User: The target is an HxlR family transcriptional regulator from an unclassified Bradyrhizobium, possibly a single domain of it: MMRVTDFIRILVALRDGGEVVWQSNWDAPDGGVCSASHRSGLQRAVRFEDITRCVVAGLIVPSHGFEDGIRFRHEYRLTAAGINAAKHLRVTLARALATKSRITNS

The starting binder is a 75-residue minibinder: PLSREELEDELLDEFEEQADRFGVDEFVQRLVAAGGEAEERLERFLRSLPRERQRVVVFFYEAMAALAEAEAAAQ

Structure prediction before any mutation:
Amino acid sequence: MMRVTDFIRILVALRDGGEVVWQSNWDAPDGGVCSASHRSGLQRAVRFEDITRCVVAGLIVPSHGFEDGIRFRHEYRLTAAGINAAKHLRVTLARALATKSRITNS
Amino acid sequence: PLSREELEDELLDEFEEQADRFGVDEFVQRLVAAGGEAEERLERFLRSLPRERQRVVVFFYEAMAALAEAEAAAQ
């Protein structure tokens, strides 16, 4: 099931200089965990399906990673198309925040 | 105080919850796929909604349209 909000989290985190990773978790039995992290320290779980969809859409590509037995870590970077999408999404978020703040304060 | 990133993350959670409640995702997906006349139909539909719901629909329409354009450009 696609969640547009997780696409936004992925692309905006990367645009802001954060990271998006798919990595093993010693607490999780299989499949690992996927997360989007910002330079501010904010980190959100995202779904592997959403990372995969961004890759298939040509918005991100694998950039760095390792696998060693059951341990792995895969990082991603924005493509040119992904950078453009993130710019538009940033404007959309900023507009939505400005509208919410004005309504809440009135 | 919350950072911009934290405020944006809270907004995304809020919009996701409202979108699930209203079924907005399916409606907006059809509008984006329809193309040109979609904006006129969107505007007429929006006028029938409370302002808070209008914000959610507009947000998802703009986000999905941007993603669709970027995906098409990458192909």
């Amino acid at each position: 099931m696609m969640r547009v909000t997780d696409f936004i989290r992925i692309l905006v985190a990367l645009r802001d200089g954060g990271e998006v990773v798919w990595q093993s978790n010693w607490d999780a039995p299989d499949g690992g965990v996927c997360s989007a992290s910002h330079r501010s320290g904010l980190q959100r779980a995202v779904r592997f399906e959403d990372i995969t969809r961004c890759v298939v859409a040509g918005l991100i590509v694998p950039s760095h990673g390792f696998e060693d037995g059951i341990r792995f870590r895969h990082e991603y970077r924005l493509t040119a198309a992904g950078i453009n999408a993130a710019k538009h999404l940033r404007v959309t978020l900023a507009r939505a925040l400005a509208t919410k703040s004005r309504i809440t304060n009135s | 105080p919350l950072s911009r990133e934290e405020l944006e993350d809270e907004l995304l959670d809020e919009f996701e919850e409202q979108a699930d409640r209203f079924g907005v995702d399916e409606f907006v997906q059809r509008l984006v796929a329809a193309g040109g006349e979609a904006e006129e139909r969107l505007e007429r539909f929006l006028r029938s909604l409370p302002r808070e719901r209008q914000r959610v629909v507009v947000f998802f329409y703009e986000a999905m349209a941007a993603l669709a354009e970027a995906e098409a450009a990458a192909q």

Where do they meet?

Expert: Mainly along binder helices 1 and 4. Their nonpolar side chains lie against target Val4, Phe7, Ile8, Leu89, Leu93 and Ala96, while acidic ones pair with target Arg3, Arg9, Arg44, Arg95 and Lys100. Nothing here has been made or tested, and all structures and binding effects are predictions. Each round is compared with the template, the best design so far.

User: The first round makes Gln29Glu in helix 2 and Met64Arg in helix 4. What happens?

Expert: The pair is predicted to be beneficial and becomes the template. Met64 rests on target Val4, and the longer arginine also reaches target Met2. Residue 29 stays peripheral, grazing target Met1 instead of Met2. The added packing may help, but neither change is isolated.

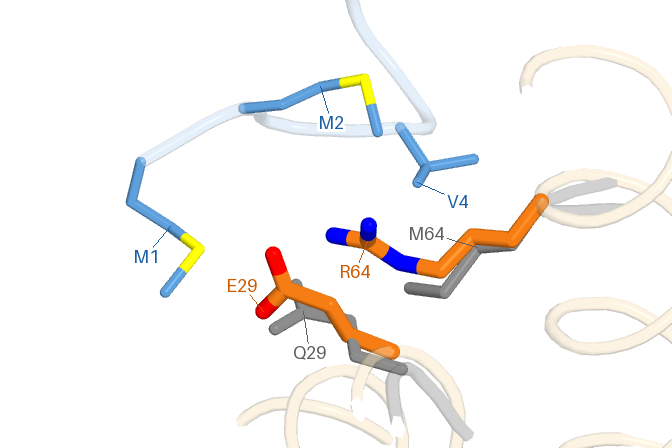
Met64Arg and Gln29Glu near target Met1, Met2 and Val4, with old side chains gray, new ones orange and target residues blue. The close-ups each come from a single predicted structure, whose polar contacts are dashed; the text counts only contacts that most of the models share.

User: What about Leu7Arg in helix 1, with Arg64Glu?

Expert: This is predicted to be neutral, so the template stays. Either residue at 7 only brushes target Leu97. Glu64 keeps target Val4 but loses Met2, while a salt bridge to target Arg3 passes from binder Glu16 to Asp20. A positive charge at 64 seems dispensable.

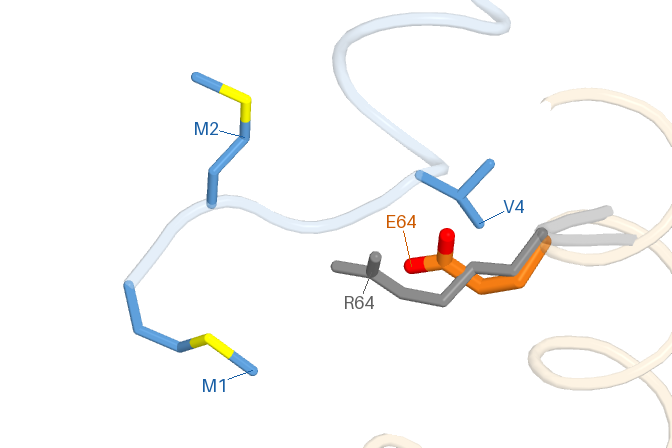
Arg64Glu beside target Met1, Met2 and Val4.

User: And Glu5Gln with Leu12Asn, both in helix 1?

Expert: Predicted binding is far weaker, and the binder has no reliable placement. In the template, Glu5 lies against target His38, and Leu12 nestles among target Thr5, Ile8, Arg9 and Leu93. Burying a polar amide in place of that leucine is the likelier cause, though both changes could contribute.

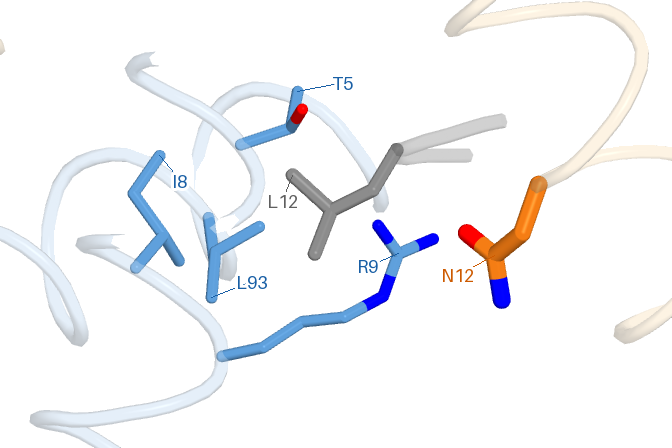
Leu12Asn laid onto the earlier design's pose, with target Thr5, Ile8, Arg9 and Leu93.

User: How do Glu26Gln and Glu29Ser fare in helix 2?

Expert: They are neutral by the score and are not kept. Gln26 packs against target Met1 as the glutamate does, and Ser29 loses only a glancing touch there. Neither charge appears important.

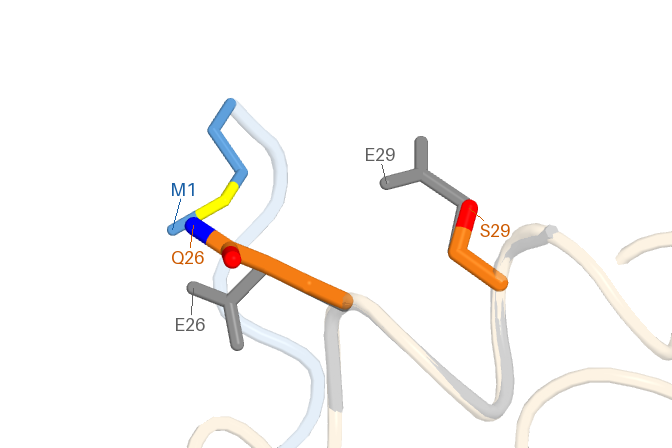
Glu26Gln and Glu29Ser near target Met1.

User: Next, Arg4Met in helix 1 and Glu62Asp in helix 4?

Expert: The variant underperforms in silico. Met4 removes a like-charge approach to target Arg90 and just skims Leu97. Asp62 retains the salt bridge to target Arg95, while binder Ala70 shifts from target Ala85 to Leu59. These contacts do not clearly explain the loss.

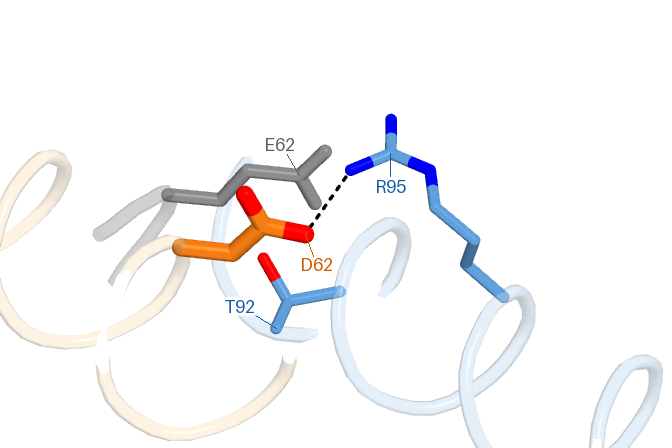
Glu62Asp with target Thr92 and Arg95.

User: What of Asp13Ser in helix 1 and Ala70Ile in helix 4?

Expert: Together they are expected to reduce affinity. Asp13 forms salt bridges with target Arg9 and Arg44, whereas serine offers only a hydrogen bond to Arg9. Ile70 meets target Ala85, as alanine does, and binder Ala74 loses target Gly58. The missing charge pairing is a plausible cause, though the added bulk may matter too.

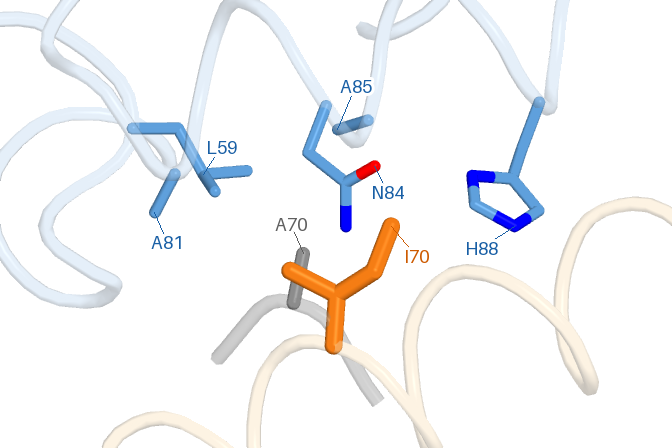
Ala70Ile among target Leu59, Ala81, Asn84, Ala85 and His88.

User: Suppose helix 1 takes Glu14Tyr and helix 4 takes Glu71Phe?

Expert: That design is inferior by the score. At 71, glutamate packs against target Ala57, and phenylalanine adds Met2, Phe7 and Leu59. Tyr14, however, gives up the salt bridge to target Lys100 and hardly reaches it. The new packing may not repay that loss.

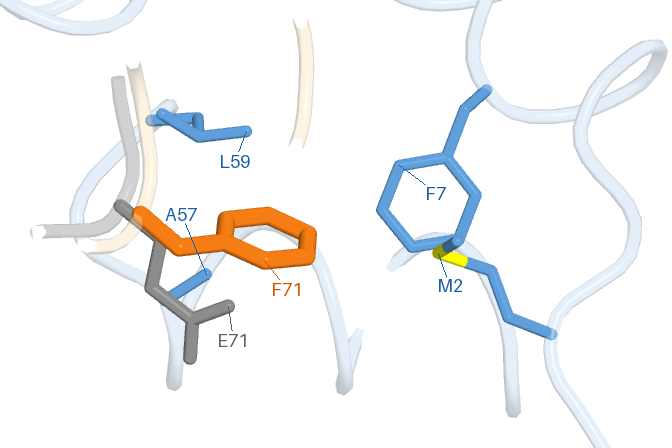
Glu71Phe with target Met2, Phe7, Ala57 and Leu59.

User: What comes of Asp13Glu with Ala66Asp in helix 4?

Expert: The combination is predicted to be strongly deleterious, leaving the binding mode uncertain. Glu13 keeps the charge that pairs with target Arg9 and Arg44 but lengthens the side chain. Ala66 sits at the edge of target His88, near nonpolar surface where a carboxylate could be costly to bury. Either change might be responsible.

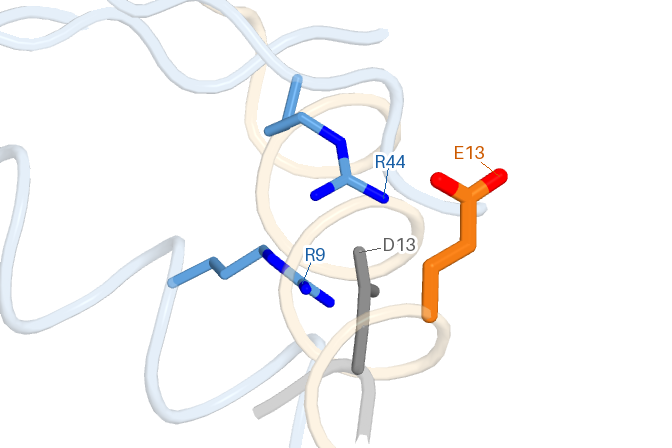
Asp13Glu laid onto the earlier design's pose, with target Arg9 and Arg44.

User: And Leu12Ile, with Gln75Phe at the binder's C-terminus?

Expert: A large drop in affinity is expected. Residue 75 makes no lasting contact in either form. Ile12 keeps target Thr5, Arg9 and Leu93 but loses Ile8, and binder Glu8 slips off target Leu93. Isoleucine branches closer to the backbone, so this spot may need leucine's shape as well as its hydrophobicity.

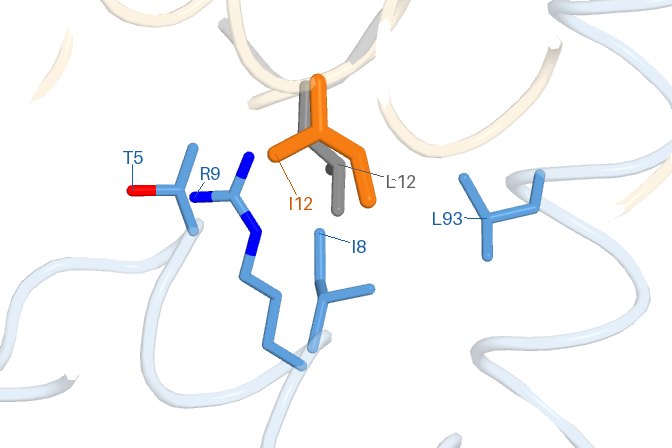
Leu12Ile among target Thr5, Ile8, Arg9 and Leu93.

User: How about Glu16Arg in helix 1 and Arg55Asp in helix 4?

Expert: Predicted binding is weaker. Arg16 keeps the hydrogen bond to target Thr5, but the salt bridge with target Arg3 becomes a meeting of like charges. Asp55 largely withdraws from target Thr99 and Ile103, where the arginine packs. Both repulsion and lost packing could contribute.

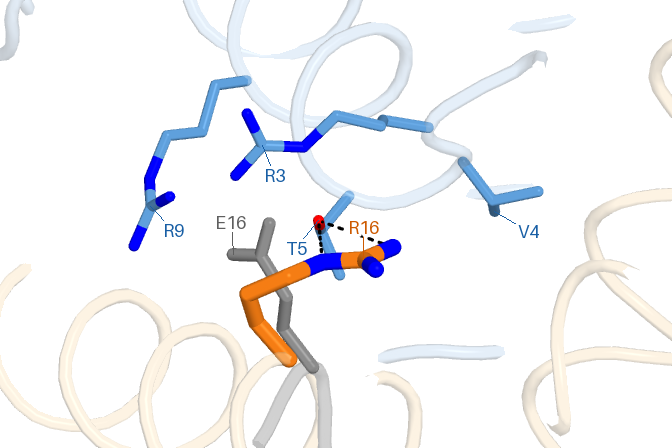
Glu16Arg with target Arg3, Val4, Thr5 and Arg9.

User: What does Glu16Asp do alongside Ala74Ile, at the end of helix 4?

Expert: The pair is predicted to be deleterious. Asp16 keeps its links to target Arg3 and Thr5 and adds a salt bridge to Arg9. Ile74 adds target Ala81 to alanine's contact with Gly58. The contacts look richer, so they leave the result unexplained.

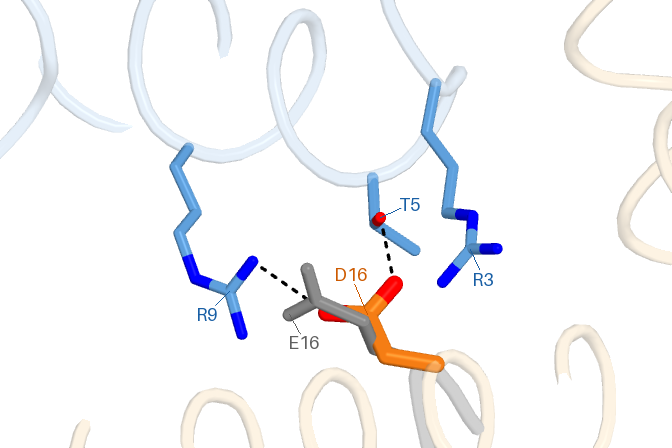
Glu16Asp with target Arg3, Thr5 and Arg9.

User: And Glu5Asp with Glu69Lys in helix 4?

Expert: Predicted binding is about the same, and the template stands. Asp5 remains against target His38 and near the like-charged target Asp16, adding a hydrogen bond to target Ser40. Residue 69 has no settled partner with either charge, which may explain its tolerance.

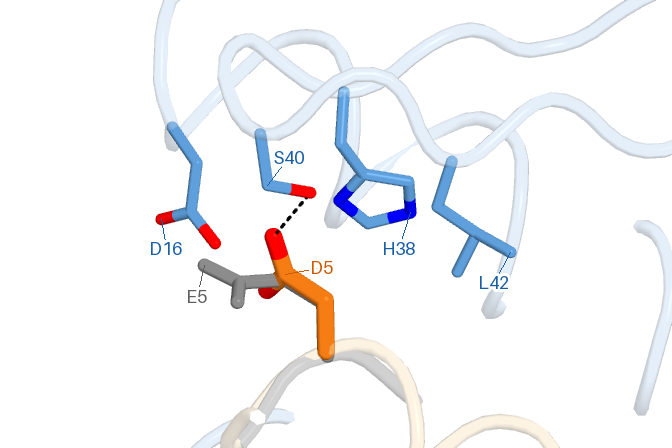
Glu5Asp near target Asp16, His38, Ser40 and Leu42.

User: What if Glu16Asp comes with Leu67Met in helix 4?

Expert: This underperforms the template in silico. Asp16 again bridges target Arg3 and Arg9. Met67 holds on to target Phe7 but trades Met2 for Leu11. Aspartate at 16 is common to this round and the Ala74Ile round, hinting that glutamate's length or greater helix propensity matters, though it is never tried alone.

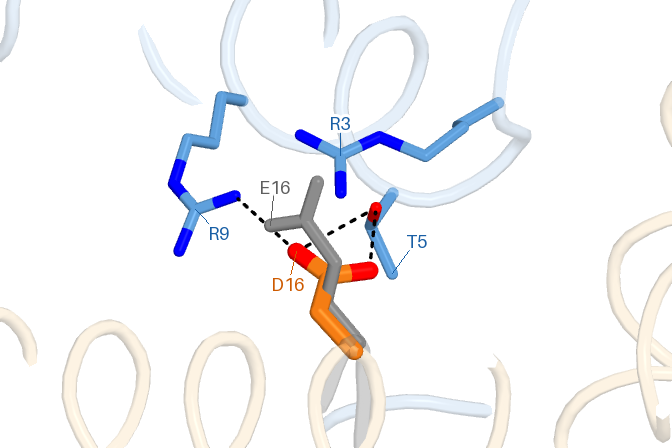
Glu16Asp beside target Arg3, Thr5 and Arg9.

User: What about Arg55Val and Ala66Ile, both in helix 4?

Expert: They are expected to enhance affinity, and this becomes the template. Where Ala66 only grazes target His88, isoleucine packs against target Phe7, Ala85, His88 and Leu89. Val55 keeps target Thr99 but loses Ile103. Filling the largely nonpolar hollow at 66 probably helps, consistent with the poor showing of the Asp66 variant, although valine's share is unknown.

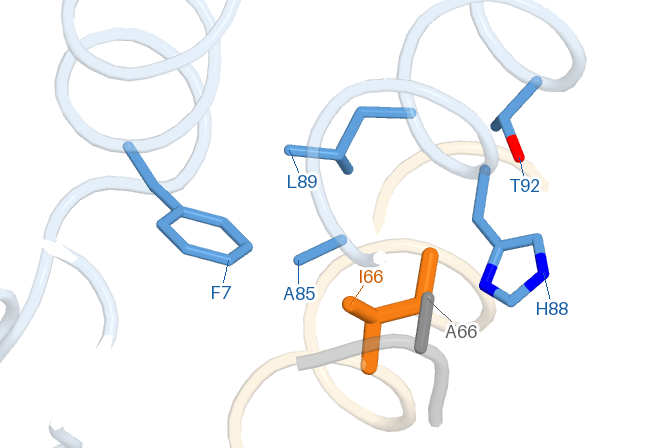
Ala66Ile among target Phe7, Ala85, His88, Leu89 and Thr92.

User: And Asp9Glu in helix 1 with Asp25Glu in helix 2?

Expert: The variant outperforms the template in silico and replaces it. Glu9 preserves the salt bridges to target Arg9 and Arg44, packing against both arginines while leaving Leu42. Glu25 keeps a hydrogen bond to the backbone of target Val4 and moves its packing from Met1 to Val4. Binder Glu16 also regains a hydrogen bond to target Thr5, lost in the previous round. The longer acids may fit more comfortably, but their effects cannot be separated.

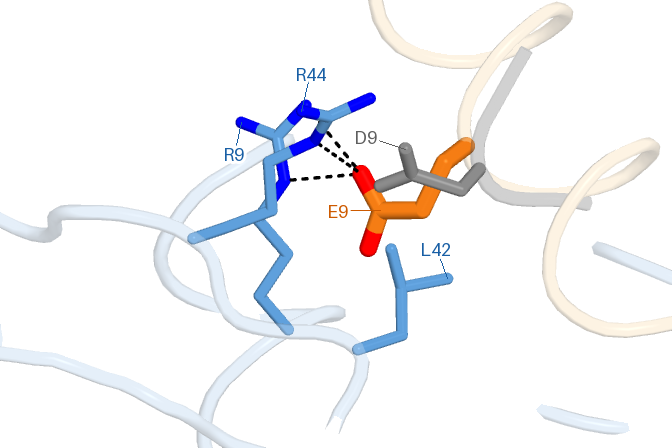
Asp9Glu with target Arg9, Leu42 and Arg44.

User: How do Phe15His in helix 1 and Phe60Tyr in helix 4 compare?

Expert: They are predicted to be neutral and are not adopted. Phe15 lightly touches target Ala96 and Lys100, and histidine keeps just the Ala96 touch. Tyr60 rests on target Val4 as phenylalanine does. Both spots seem to tolerate a more polar ring.

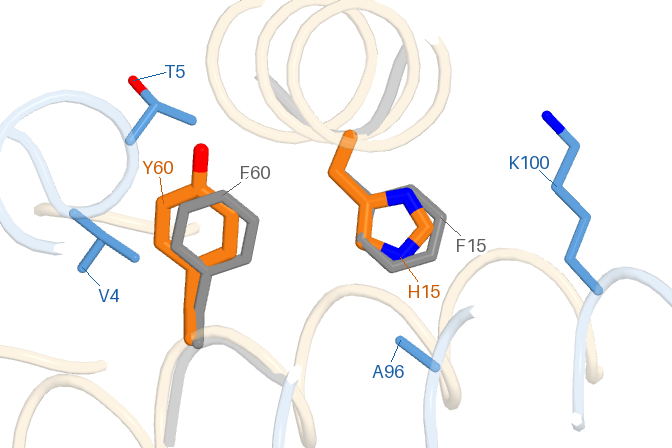
Phe60Tyr and Phe15His with target Val4, Thr5, Ala96 and Lys100.

User: And Phe27Glu in helix 2 with Arg51Pro in helix 4?

Expert: Expected affinity is essentially unchanged, so the template remains. Neither residue at 27 engages the target steadily. Pro51 retains only a trace of the arginine's packing against target Ile103, suggesting that this contact adds little.

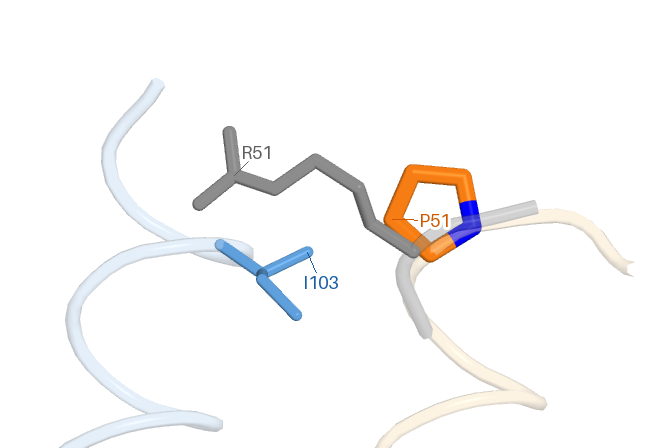
Arg51Pro near target Ile103.

User: Which design comes out best overall?

Expert: The one carrying Asp9Glu, Asp25Glu, Gln29Glu, Arg55Val, Met64Arg and Ala66Ile. It is far superior to the start by the score, and its interface is modelled with confidence.

Its sequence is: PLSREELEEELLDEFEEQADRFGVEEFVERLVAAGGEAEERLERFLRSLPRERQVVVVFFYEARAILAEAEAAAQ

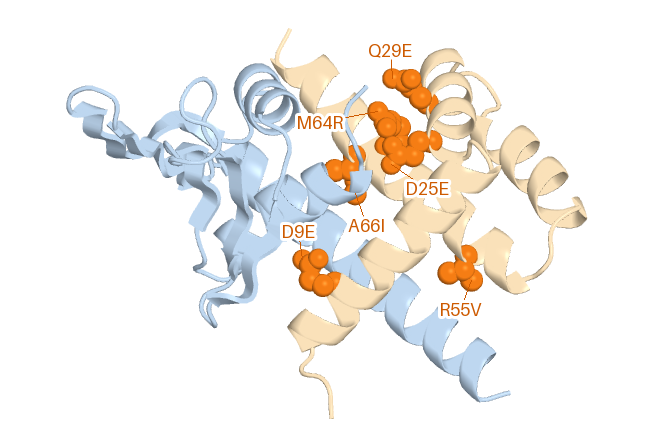
The whole final complex, with the target pale blue, the binder pale orange and side chains that differ from the start as orange spheres.

User: So what does this target want from a binder?

Expert: The predictions favor a closely fitted nonpolar core bordered by acids, though paired changes make each preference an inference. In the core, they favor binder Leu12 against target Thr5, Ile8 and Arg9, and Ile66 against target Phe7, Ala85, His88 and Leu89. Binder Leu67 also covers target Phe7, and binder Phe59, never varied, spans target Ile8, Thr92, Leu93 and Ala96.

Around that core, binder Glu9 and Asp13 pair with target Arg9 and Arg44, Glu16 with target Arg3, Glu14 with target Lys100, and Glu62 with target Arg95. Binder Glu25 and a long side chain at 64 engage the target's N-terminal stretch. Length seems to matter as well as charge, since the favored designs have glutamate at 9, 16, 25 and 62 but aspartate at 13.

The predictions argue against asparagine or isoleucine at binder position 12, an acid at 66, and removing or reversing the charges at 13, 14 and 16. Extra bulk at 70, 71 or 74 appears only in designs with weaker predicted binding, even when it adds contacts. Binder positions 7, 15, 26, 27, 29, 51 and 69 look more forgiving.